Substitutions in a minibinder against a bacterial VapC toxin

The target is a bacterial VapC family toxin from a type II toxin-antitoxin system.

Target sequence: MKKYLLDTNTIIYALNKGFKFPNNEYLVSIITEIELFSYSNLTKKDEESLELALSKFQSIELTSNIKEETIKTRRKSKIKLPDSIIVATAIVQNATLVTSDKQLINSQIVETISLEQL

Starting binder sequence: DEEEEEELKKLFRERLGGKDDEVVEELLEAFLRFRLLMRRIFKSRRSDDDDDDDFFDDDDDDDSSDSESWFEFFFDIFYDPFMQKKQSKQ

In silico complex, binder last:
Amino acid sequence: MKKYLLDTNTIIYALNKGFKFPNNEYLVSIITEIELFSYSNLTKKDEESLELALSKFQSIELTSNIKEETIKTRRKSKIKLPDSIIVATAIVQNATLVTSDKQLINSQIVETISLEQL
Amino acid sequence: DEEEEEELKKLFRERLGGKDDEVVEELLEAFLRFRLLMRRIFKSRRSDDDDDDDFFDDDDDDDSSDSESWFEFFFDIFYDPFMQKKQSKQ
């Protein structure tokens, strides 16, 4: 079983398309949860539905190890803070980052694949 | 639209194996609400992101395969929690 961490745009796209995930371990950063639940005009039913959809993914907290790795990532690159936390989470969890973000792909800081390569 | 809703009702009834119409209607409502939510979030993300080069710019309108994928995805995630909630109310 491989571990995959989805960045925020990838999970939004996958959920919008109803993407059927193969049997692997899927992670999201706490940053992704914050971004998804931060949209204005979410009703309580919307939040419940989003929570259920995200229950398929393991949410990874911002631990001290991830904080330290985020600091290293920002020192090595020009990646902005939210994406740096996502990259650092993938590194600490030994997960492949699922992304279409060219900056993250080209940085080669962590292994990446696209959603279509799953 | 009304034709898609009727197809979805048929899929829900077939999968639910004769559950009453109230359960079918409640699941359909939840499915449609979630699908609209995800489309709203997706469009909002594209609008707020001044640089769209990093975002999925796939504009294909292949509706037929997406509807069946959406049904299976929704059912895999939502059915058990929904039915557990109905049991606790009884």
């Amino acid at each position: 079983m491989k571990k995959y961490l989805l960045d925020t745009n990838t999970i939004i796209y996958a959920l919008n398309k109803g993407f059927k995930f193969p049997n692997n371990e899927y992670l999201v950063s706490i940053i992704t949860e914050i971004e998804l639940f931060s949209y204005s005009n979410l009703t309580k039913k919307d939040e419940e539905s989003l929570e259920l959809a995200l229950s398929k993914f393991q949410s990874i907290e911002l631990t001290s190890n991830i904080k330290e790795e985020t600091i290293k990532t920002r020192r090595k690159s020009k990646i902005k803070l939210p994406d740096s936390i996502i990259v650092a989470t993938a590194i600490v969890q030994n997960a492949t980052l699922v992304t279409s973000d060219k900056q993250l792909i080209n940085s080669q800081i962590v292994e990446t694949i696209s959603l279509e390569q799953l | 639209d009304e034709e898609e809703e009727e197809e979805l009702k048929k899929l829900f009834r077939e999968r639910l194996g004769g559950k009453d119409d109230e359960v079918v209607e409640e699941l359909l409502e939840a499915f449609l609400r979630f699908r609209l939510l995800m489309r709203r979030i997706f469009k909002s993300r594209r609008s707020d992101d001044d640089d769209d080069d990093d975002f999925f710019d796939d504009d294909d309108d292949d509706d037929s395969s997406d509807s069946e994928s959406w049904f299976e995805f929704f059912f895999d995630i939502f059915y058990d929690p929904f039915m557990q909630k109905k049991q606790s109310k009884q």

Every structure and outcome here is computed, so the verdicts reflect predicted interfaces and not measured affinities.

1. In the binder's second helix, M38 rests against target L15 and N16. What does M38N do to the starting design? Result: The calculation strongly disfavors it. No reliable pose emerges, so new contacts cannot be described. Asparagine is shorter and more polar than methionine, and probably cannot cover target L15 as well. The starting sequence remains the working design.

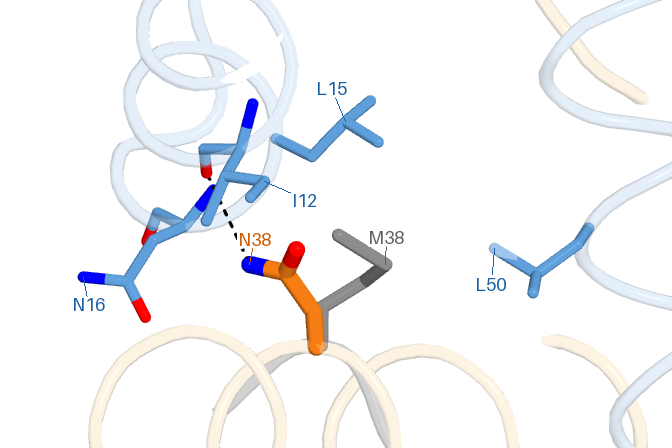
M38N beside target I12, L15, N16 and L50, with the old side chain in gray, the new one in orange and target residues in blue. The close-ups each come from a single predicted structure, whose polar contacts are dashed; the text goes by what most predictions agree on, which may be fewer bonds.

2. Binder E72, in the third helix, has no consistent partner on the target. Does removing its charge with E72Q matter? Result: The calculation is essentially indifferent. Q72 only grazes target K20, which suggests that this position contributes little to the interface. The substitution is not kept.

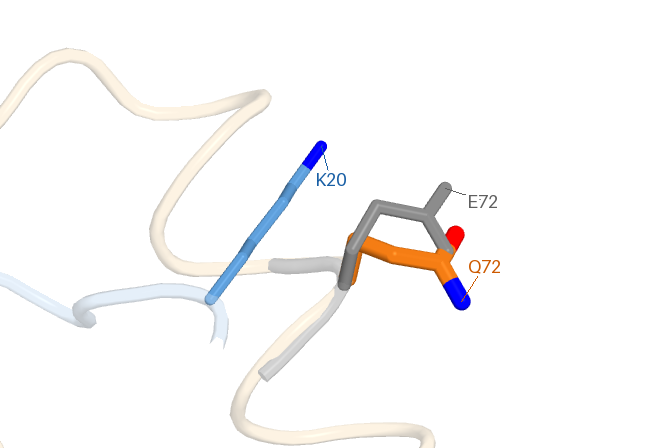
E72Q shown with target K20.

3. Binder L8 makes no lasting target contact, I41 lies against target I12 and Y39, and loop residue D54 has a backbone hydrogen bond to target S100 while sitting against the like-charged D101. How do L8I, I41M and D54E fare together? Result: The candidate comes out about level and is not adopted. M41 adds target L36 and L50 to the old partners, while I8 and E54 hold no steady contact and binder F56 leaves target N9 and T10. Gains along the helix may offset losses in the loop.

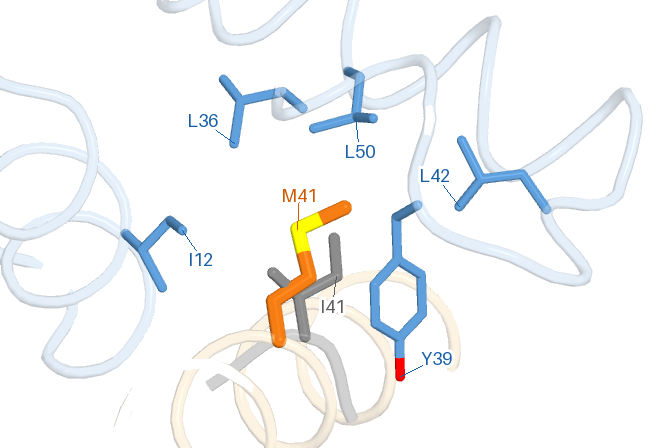
I41M among target I12, L36, Y39, L42 and L50.

4. Binder F34 covers target S49, L50 and A53. Binder R45 touches target T8 and I12, hydrogen-bonds to N9 and forms a salt bridge with E35. What follows from F34D and R45S? Result: The pair is strongly disfavored and is dropped. The complex has no dependable predicted arrangement. Placing a charge against a largely nonpolar patch and removing arginine's reach could each be costly, but their effects are not separated.

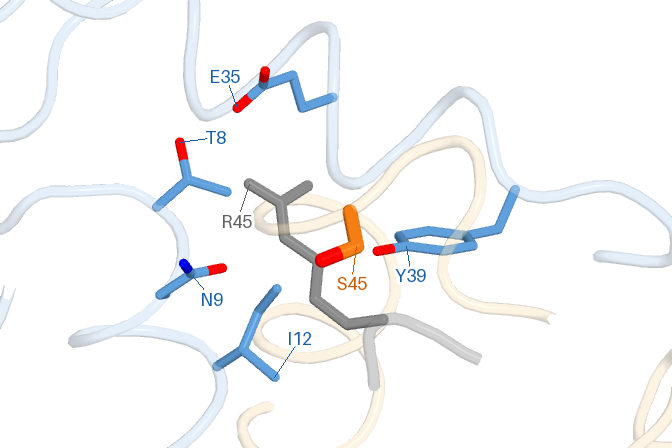
R45S laid onto the earlier design's pose, near target T8, N9, I12, E35 and Y39.

5. Binder I41 touches target I12 and Y39; in the binder's loop, D53 has no regular partner and F55 meets target N9. What happens with I41M, D53N and F55Y? Result: The calculation favors the candidate, and all three substitutions enter the working design. M41 lies against target L36, Y39 and L50, and N53 hydrogen-bonds to target S100. Y55 spreads across target N9, T10, Y13 and S100 and hydrogen-bonds to T10, while binder F56 gives up T10 and Y13. Since I41M also appears in the neutral third candidate, the loop's new hydrogen bonds are a plausible explanation, though no substitution is isolated.

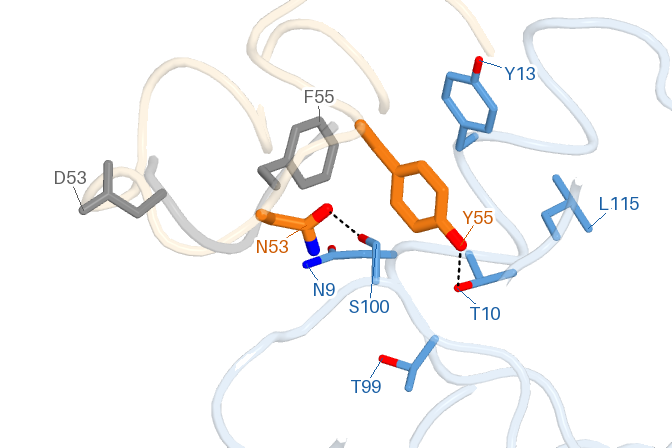
F55Y and D53N with target N9, T10, Y13 and S100, the old binder laid onto the new pose.

6. Binder R39 has a backbone hydrogen bond to target N16, M41 contacts target L36, Y39 and L50, and F42 leans on target Y13 and N16. How does the design respond to R39N, M41L and F42M? Result: This combination is disfavored and set aside. N39 still bonds to target N16, but L41 and M42 both pick up target I12, giving up L36, L50 and Y13 between them. Methionine's reach at 41 and a ring at 42 may fit this surface better.

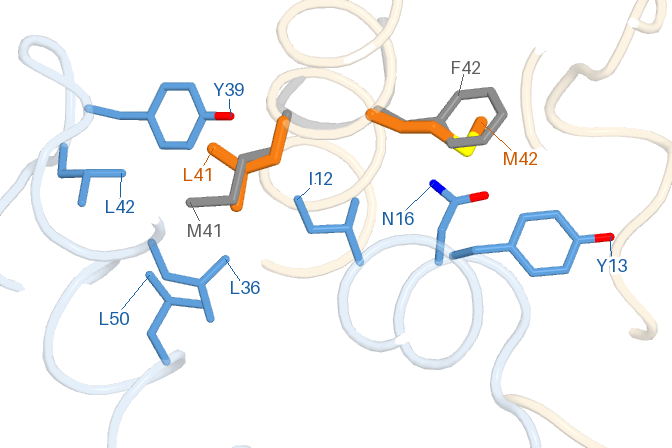
M41L and F42M with target I12, Y13, N16, L36, Y39 and L50.

7. Binder A30 has no stable target contact, and I77 touches target K56. What is the effect of A30I with I77F? Result: The pair is favored by the calculation and joins the working design. I30 reaches target S49 and L52, while F77 settles among target L15, F21, A53, K56 and F57. Both larger side chains probably bury more nonpolar surface, and neither can take the credit alone.

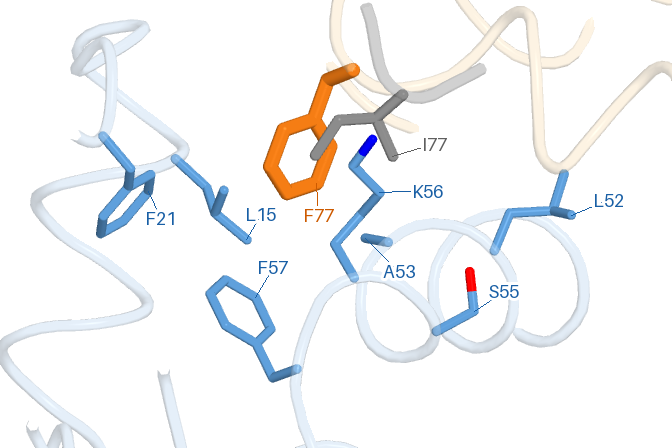
I77F among target L15, F21, A53, K56 and F57.

8. Binder D52 forms a salt bridge with target K102, and F78 rests on target L52 and A53. Where do D52R and F78Y lead? Result: The calculation strongly disfavors them, and neither is kept. R52 forms salt bridges with target D83 and D101, and Y78 adds hydrogen bonding to target S49, but binder I30 loses target S49 and L52. The new hydroxyl may crowd that patch, although the contacts do not readily explain so large a setback.

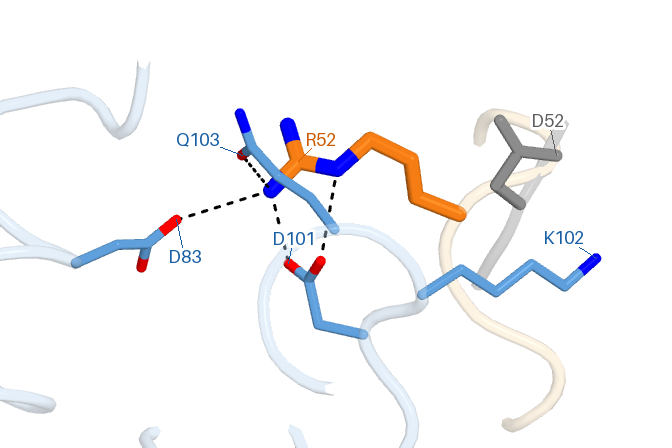
D52R with target D83, D101, K102 and Q103, the old binder laid onto the new pose.

9. Binder F73 lies over target L15, G18 and F19. What does F73W change? Result: Tryptophan is favored and is carried forward. W73 stays against target L15 and G18 and hydrogen-bonds to the backbone of F19, while binder F77 gains a backbone hydrogen bond to target K56. The likely advantage is the indole NH, which lets an aromatic side chain donate a hydrogen bond as it packs.

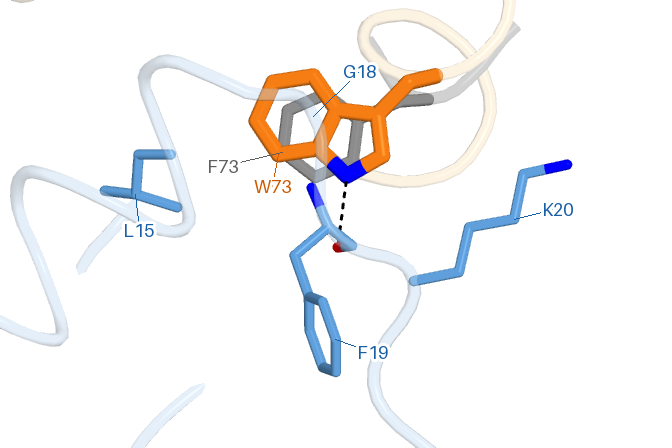
F73W beside target L15, G18, F19 and K20.

10. Binder I30 touches target S49 and L52, F56 meets target N9, I12 and Y13, and F82 sits on target L52. How do I30Y, F56D and F82V fare? Result: The set is strongly disfavored, leaving the working design unchanged. Y30 instead hydrogen-bonds to target E48, D56 has no lasting contact, and V82 hardly reaches target L52. Lost nonpolar packing in separate regions is the probable cost, with each substitution's share unknown.

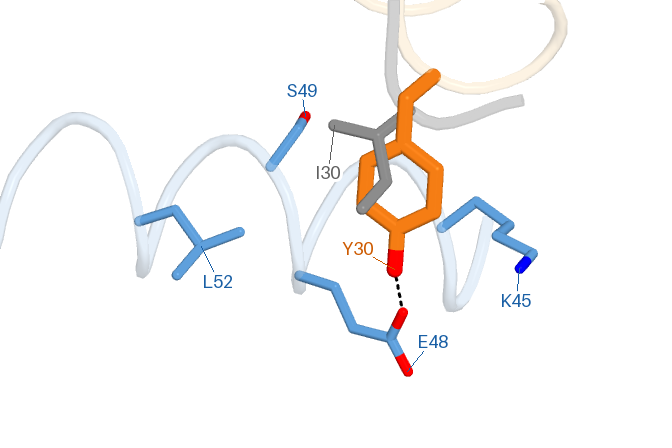
I30Y near target K45, E48, S49 and L52.

11. Binder E29 lies against target K45. What comes of shortening it with E29D? Result: The calculation disfavors the change, so E29 stays. D29 forms a salt bridge with target K45, but neighboring binder I30 loses target L52. A surface charge pair may be worth less than the nonpolar contact given up.

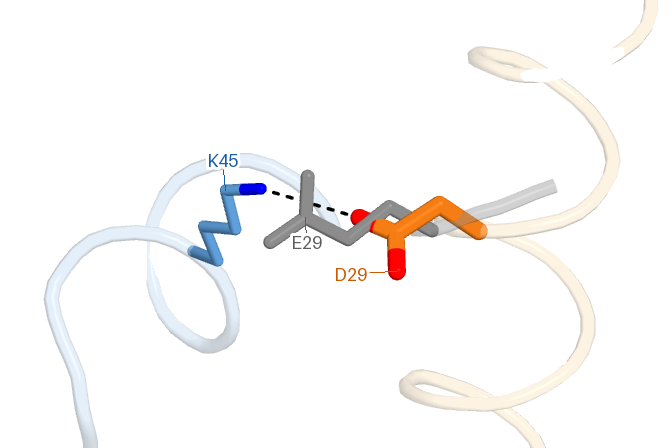
E29D shown with target K45.

12. Binder L37 contacts target L42 and L50. Binder Y55 spans target N9, T10, Y13, S100 and L115, hydrogen-bonding to T10, and W73 covers target L15 and G18 while bonding to the F19 backbone. What do L37N, Y55S and W73L do together? Result: They are strongly disfavored and discarded. The prediction cannot place the binder with confidence. Losing aromatic or nonpolar surface at several sites probably removes too much support, but no single site can be blamed.

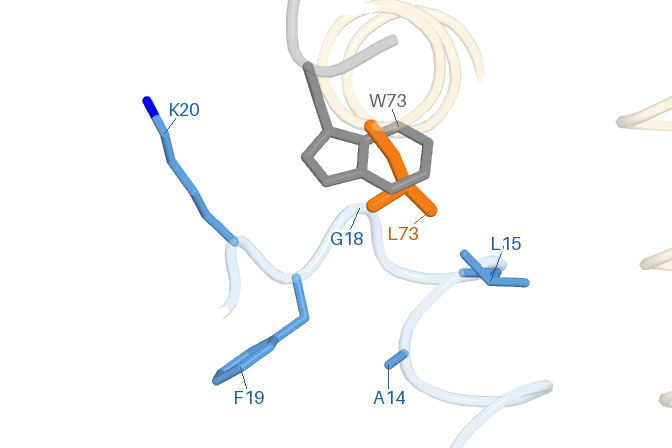
W73L with target A14, L15, G18, F19 and K20.

13. Binder R33 lies against target K45 and forms a salt bridge with D46, while binder D21 and D60 have no consistent target partners. What happens with D21E, R33S and D60P? Result: Favored by the calculation, this candidate becomes the working design. S33 hydrogen-bonds to the side chain and backbone of target D46, and binder E29 gains a salt bridge with target K45. Removing a positive charge beside that lysine may help. E21 and P60 make no steady contact, but could contribute through the binder's own conformation.

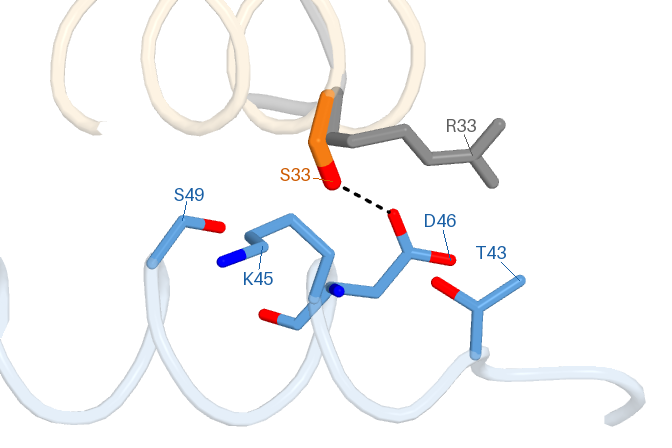
R33S among target T43, K45, D46 and S49.

14. Binder L37 now touches target L42 and D46, whereas binder F12 and Q84 lack regular target contacts. How is a candidate with F12V, L37T and Q84E judged? Result: It is strongly disfavored and goes no further. T37 hydrogen-bonds to target D46 but leaves L42, and binder E29 loses target K45. V12 and E84 remain unengaged. Poorer packing at 37 is one possible cause; F12V might also loosen the binder's fold.

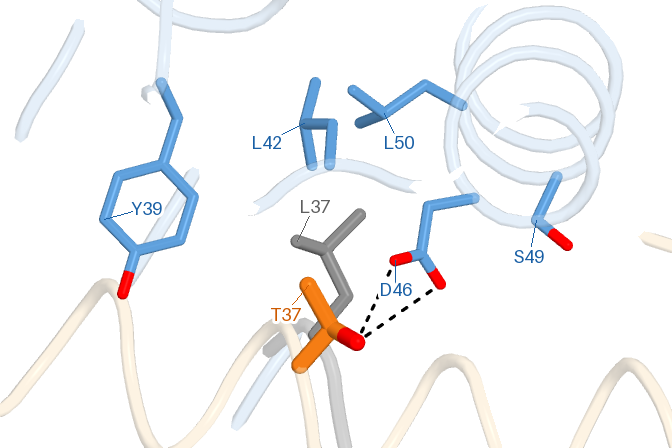
L37T near target Y39, L42, D46, S49 and L50.

15. Binder K85 rests on target L52. Does K85R make a difference? Result: The calculation shows no clear preference, and K85 is retained. R85 keeps the contact with target L52 and adds a salt bridge to E51. That pair is probably exposed to water, where its net benefit would be small.

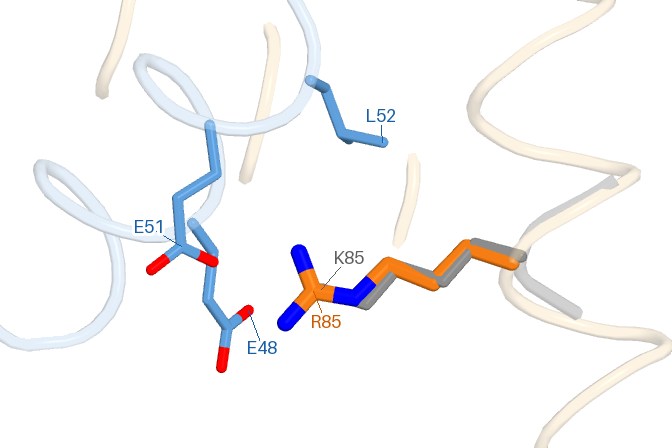
K85R beside target E48, E51 and L52.

16. Binder W70 hydrogen-bonds to the backbone of target L15 and N16, D63 has no stable partner, and K85 touches target L52. What follows from D63T, W70I and K85R? Result: The combination is disfavored and is not adopted. Neither T63 nor I70 engages the target steadily, and R85 again pairs with target E51. Because K85R alone is neutral, losing the hydrogen bonding of W70 is the likeliest cause, though D63T is not ruled out.

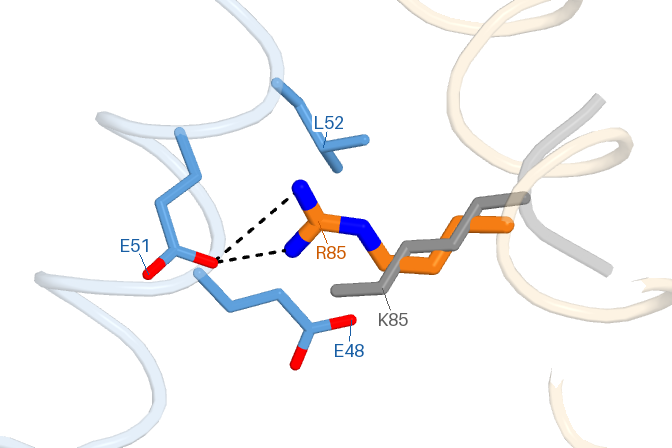
K85R in this candidate, with target E48, E51 and L52.

17. Binder K43 lies in the second helix without a persistent target contact. What does K43R do? Result: The outcome is about even, so the lysine stays. R43 finds no partner either, and an exchange that preserves charge presumably leaves the interface much as it was.

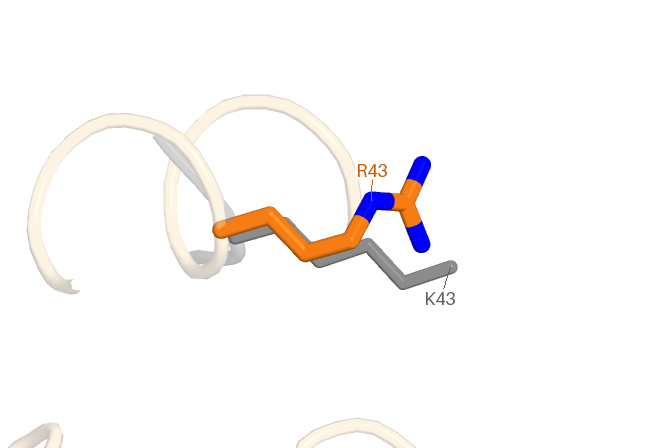
K43R, with no target residue close enough to be drawn.

18. Binder S44 just brushes target Y39, while R45 hydrogen-bonds to target N9 and Y39 and lies against I12. How do S44A and R45K fare? Result: They are neither favored nor disfavored, and are not kept. A44 still only skims target Y39. Binder K45 loses the bond to that tyrosine but preserves the contacts with target N9 and I12, suggesting that another long, positive side chain can serve here.

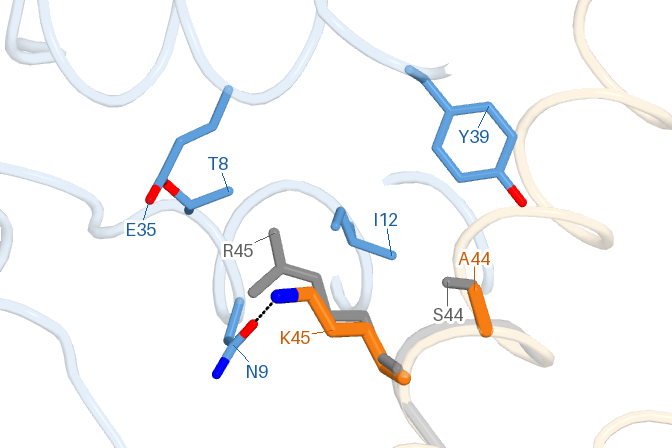
R45K and S44A with target T8, N9, I12, E35 and Y39.

19. Binder E26 sits near the like-charged target E48, R40 hydrogen-bonds to the backbone of target S40, and F82 contacts target L52. What is the effect of E26S, R40Q and F82H? Result: The calculation strongly disfavors the set, and the working design stands. Q40 engages target Y39, S26 and H82 have no lasting contacts, and binder I30 loses target S49 and L52. Reduced packing around that leucine probably outweighs any relief of charge repulsion, though the substitutions are not tested separately.

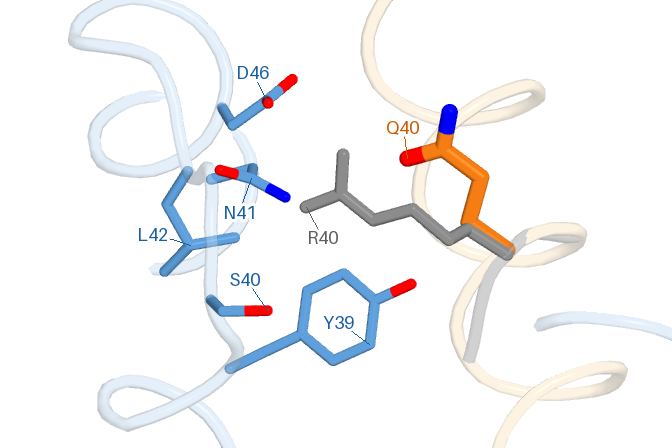
R40Q near target Y39, S40, N41, L42 and D46.

The best design overall is candidate 13, which the calculation strongly favors over the start and whose interface is predicted with confidence. It carries D21E, A30I, R33S, I41M, D53N, F55Y, D60P, F73W and I77F.

Final binder sequence: DEEEEEELKKLFRERLGGKDEEVVEELLEIFLSFRLLMRRMFKSRRSDDDDDNDYFDDDPDDDSSDSESWFEWFFDFFYDPFMQKKQSKQ

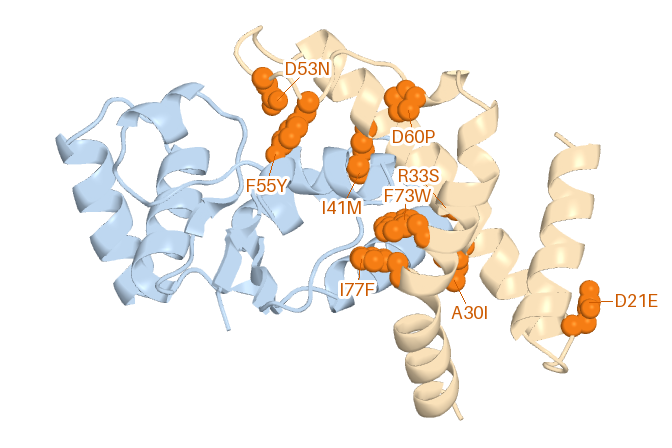
The whole final complex, with the target in pale blue, the binder in pale orange and side chains that differ from the start as orange spheres.

Against this target, the predictions favor broad nonpolar packing supported by hydrogen bonds. Along the binder's second helix, that means I30 on target S49 and L52, F34 on target L15 and A53, L37 on target L42, M38 on target L15 and N16, M41 on target L36 and Y39, and F42 on target Y13. A small hydrogen-bonding residue at binder position 33 appears to suit target D46, and either arginine or lysine at binder position 45 can reach target N9.

Elsewhere, the predictions favor aromatic side chains. Binder Y55 and F56 cover the surface around target N9 and Y13, with N53 bonding to target S100. Binder W70 and W73 hydrogen-bond to the target backbone at L15, N16 and F19, F77 meets target F21 and F57, and F78 and F82 cover target L52. The evidence is most direct for M38 and W73, each tested by a single substitution; most other preferences are inferred from grouped changes.

The calculation tends to disfavor making these packing residues smaller or more polar, and every candidate that pulls binder position 30 off target L52 fares worse. An added salt bridge is not enough: those from binder D29, R52 and R85 come with no predicted gain, so the predictions favor preserving the packing over trading it for a charge pair.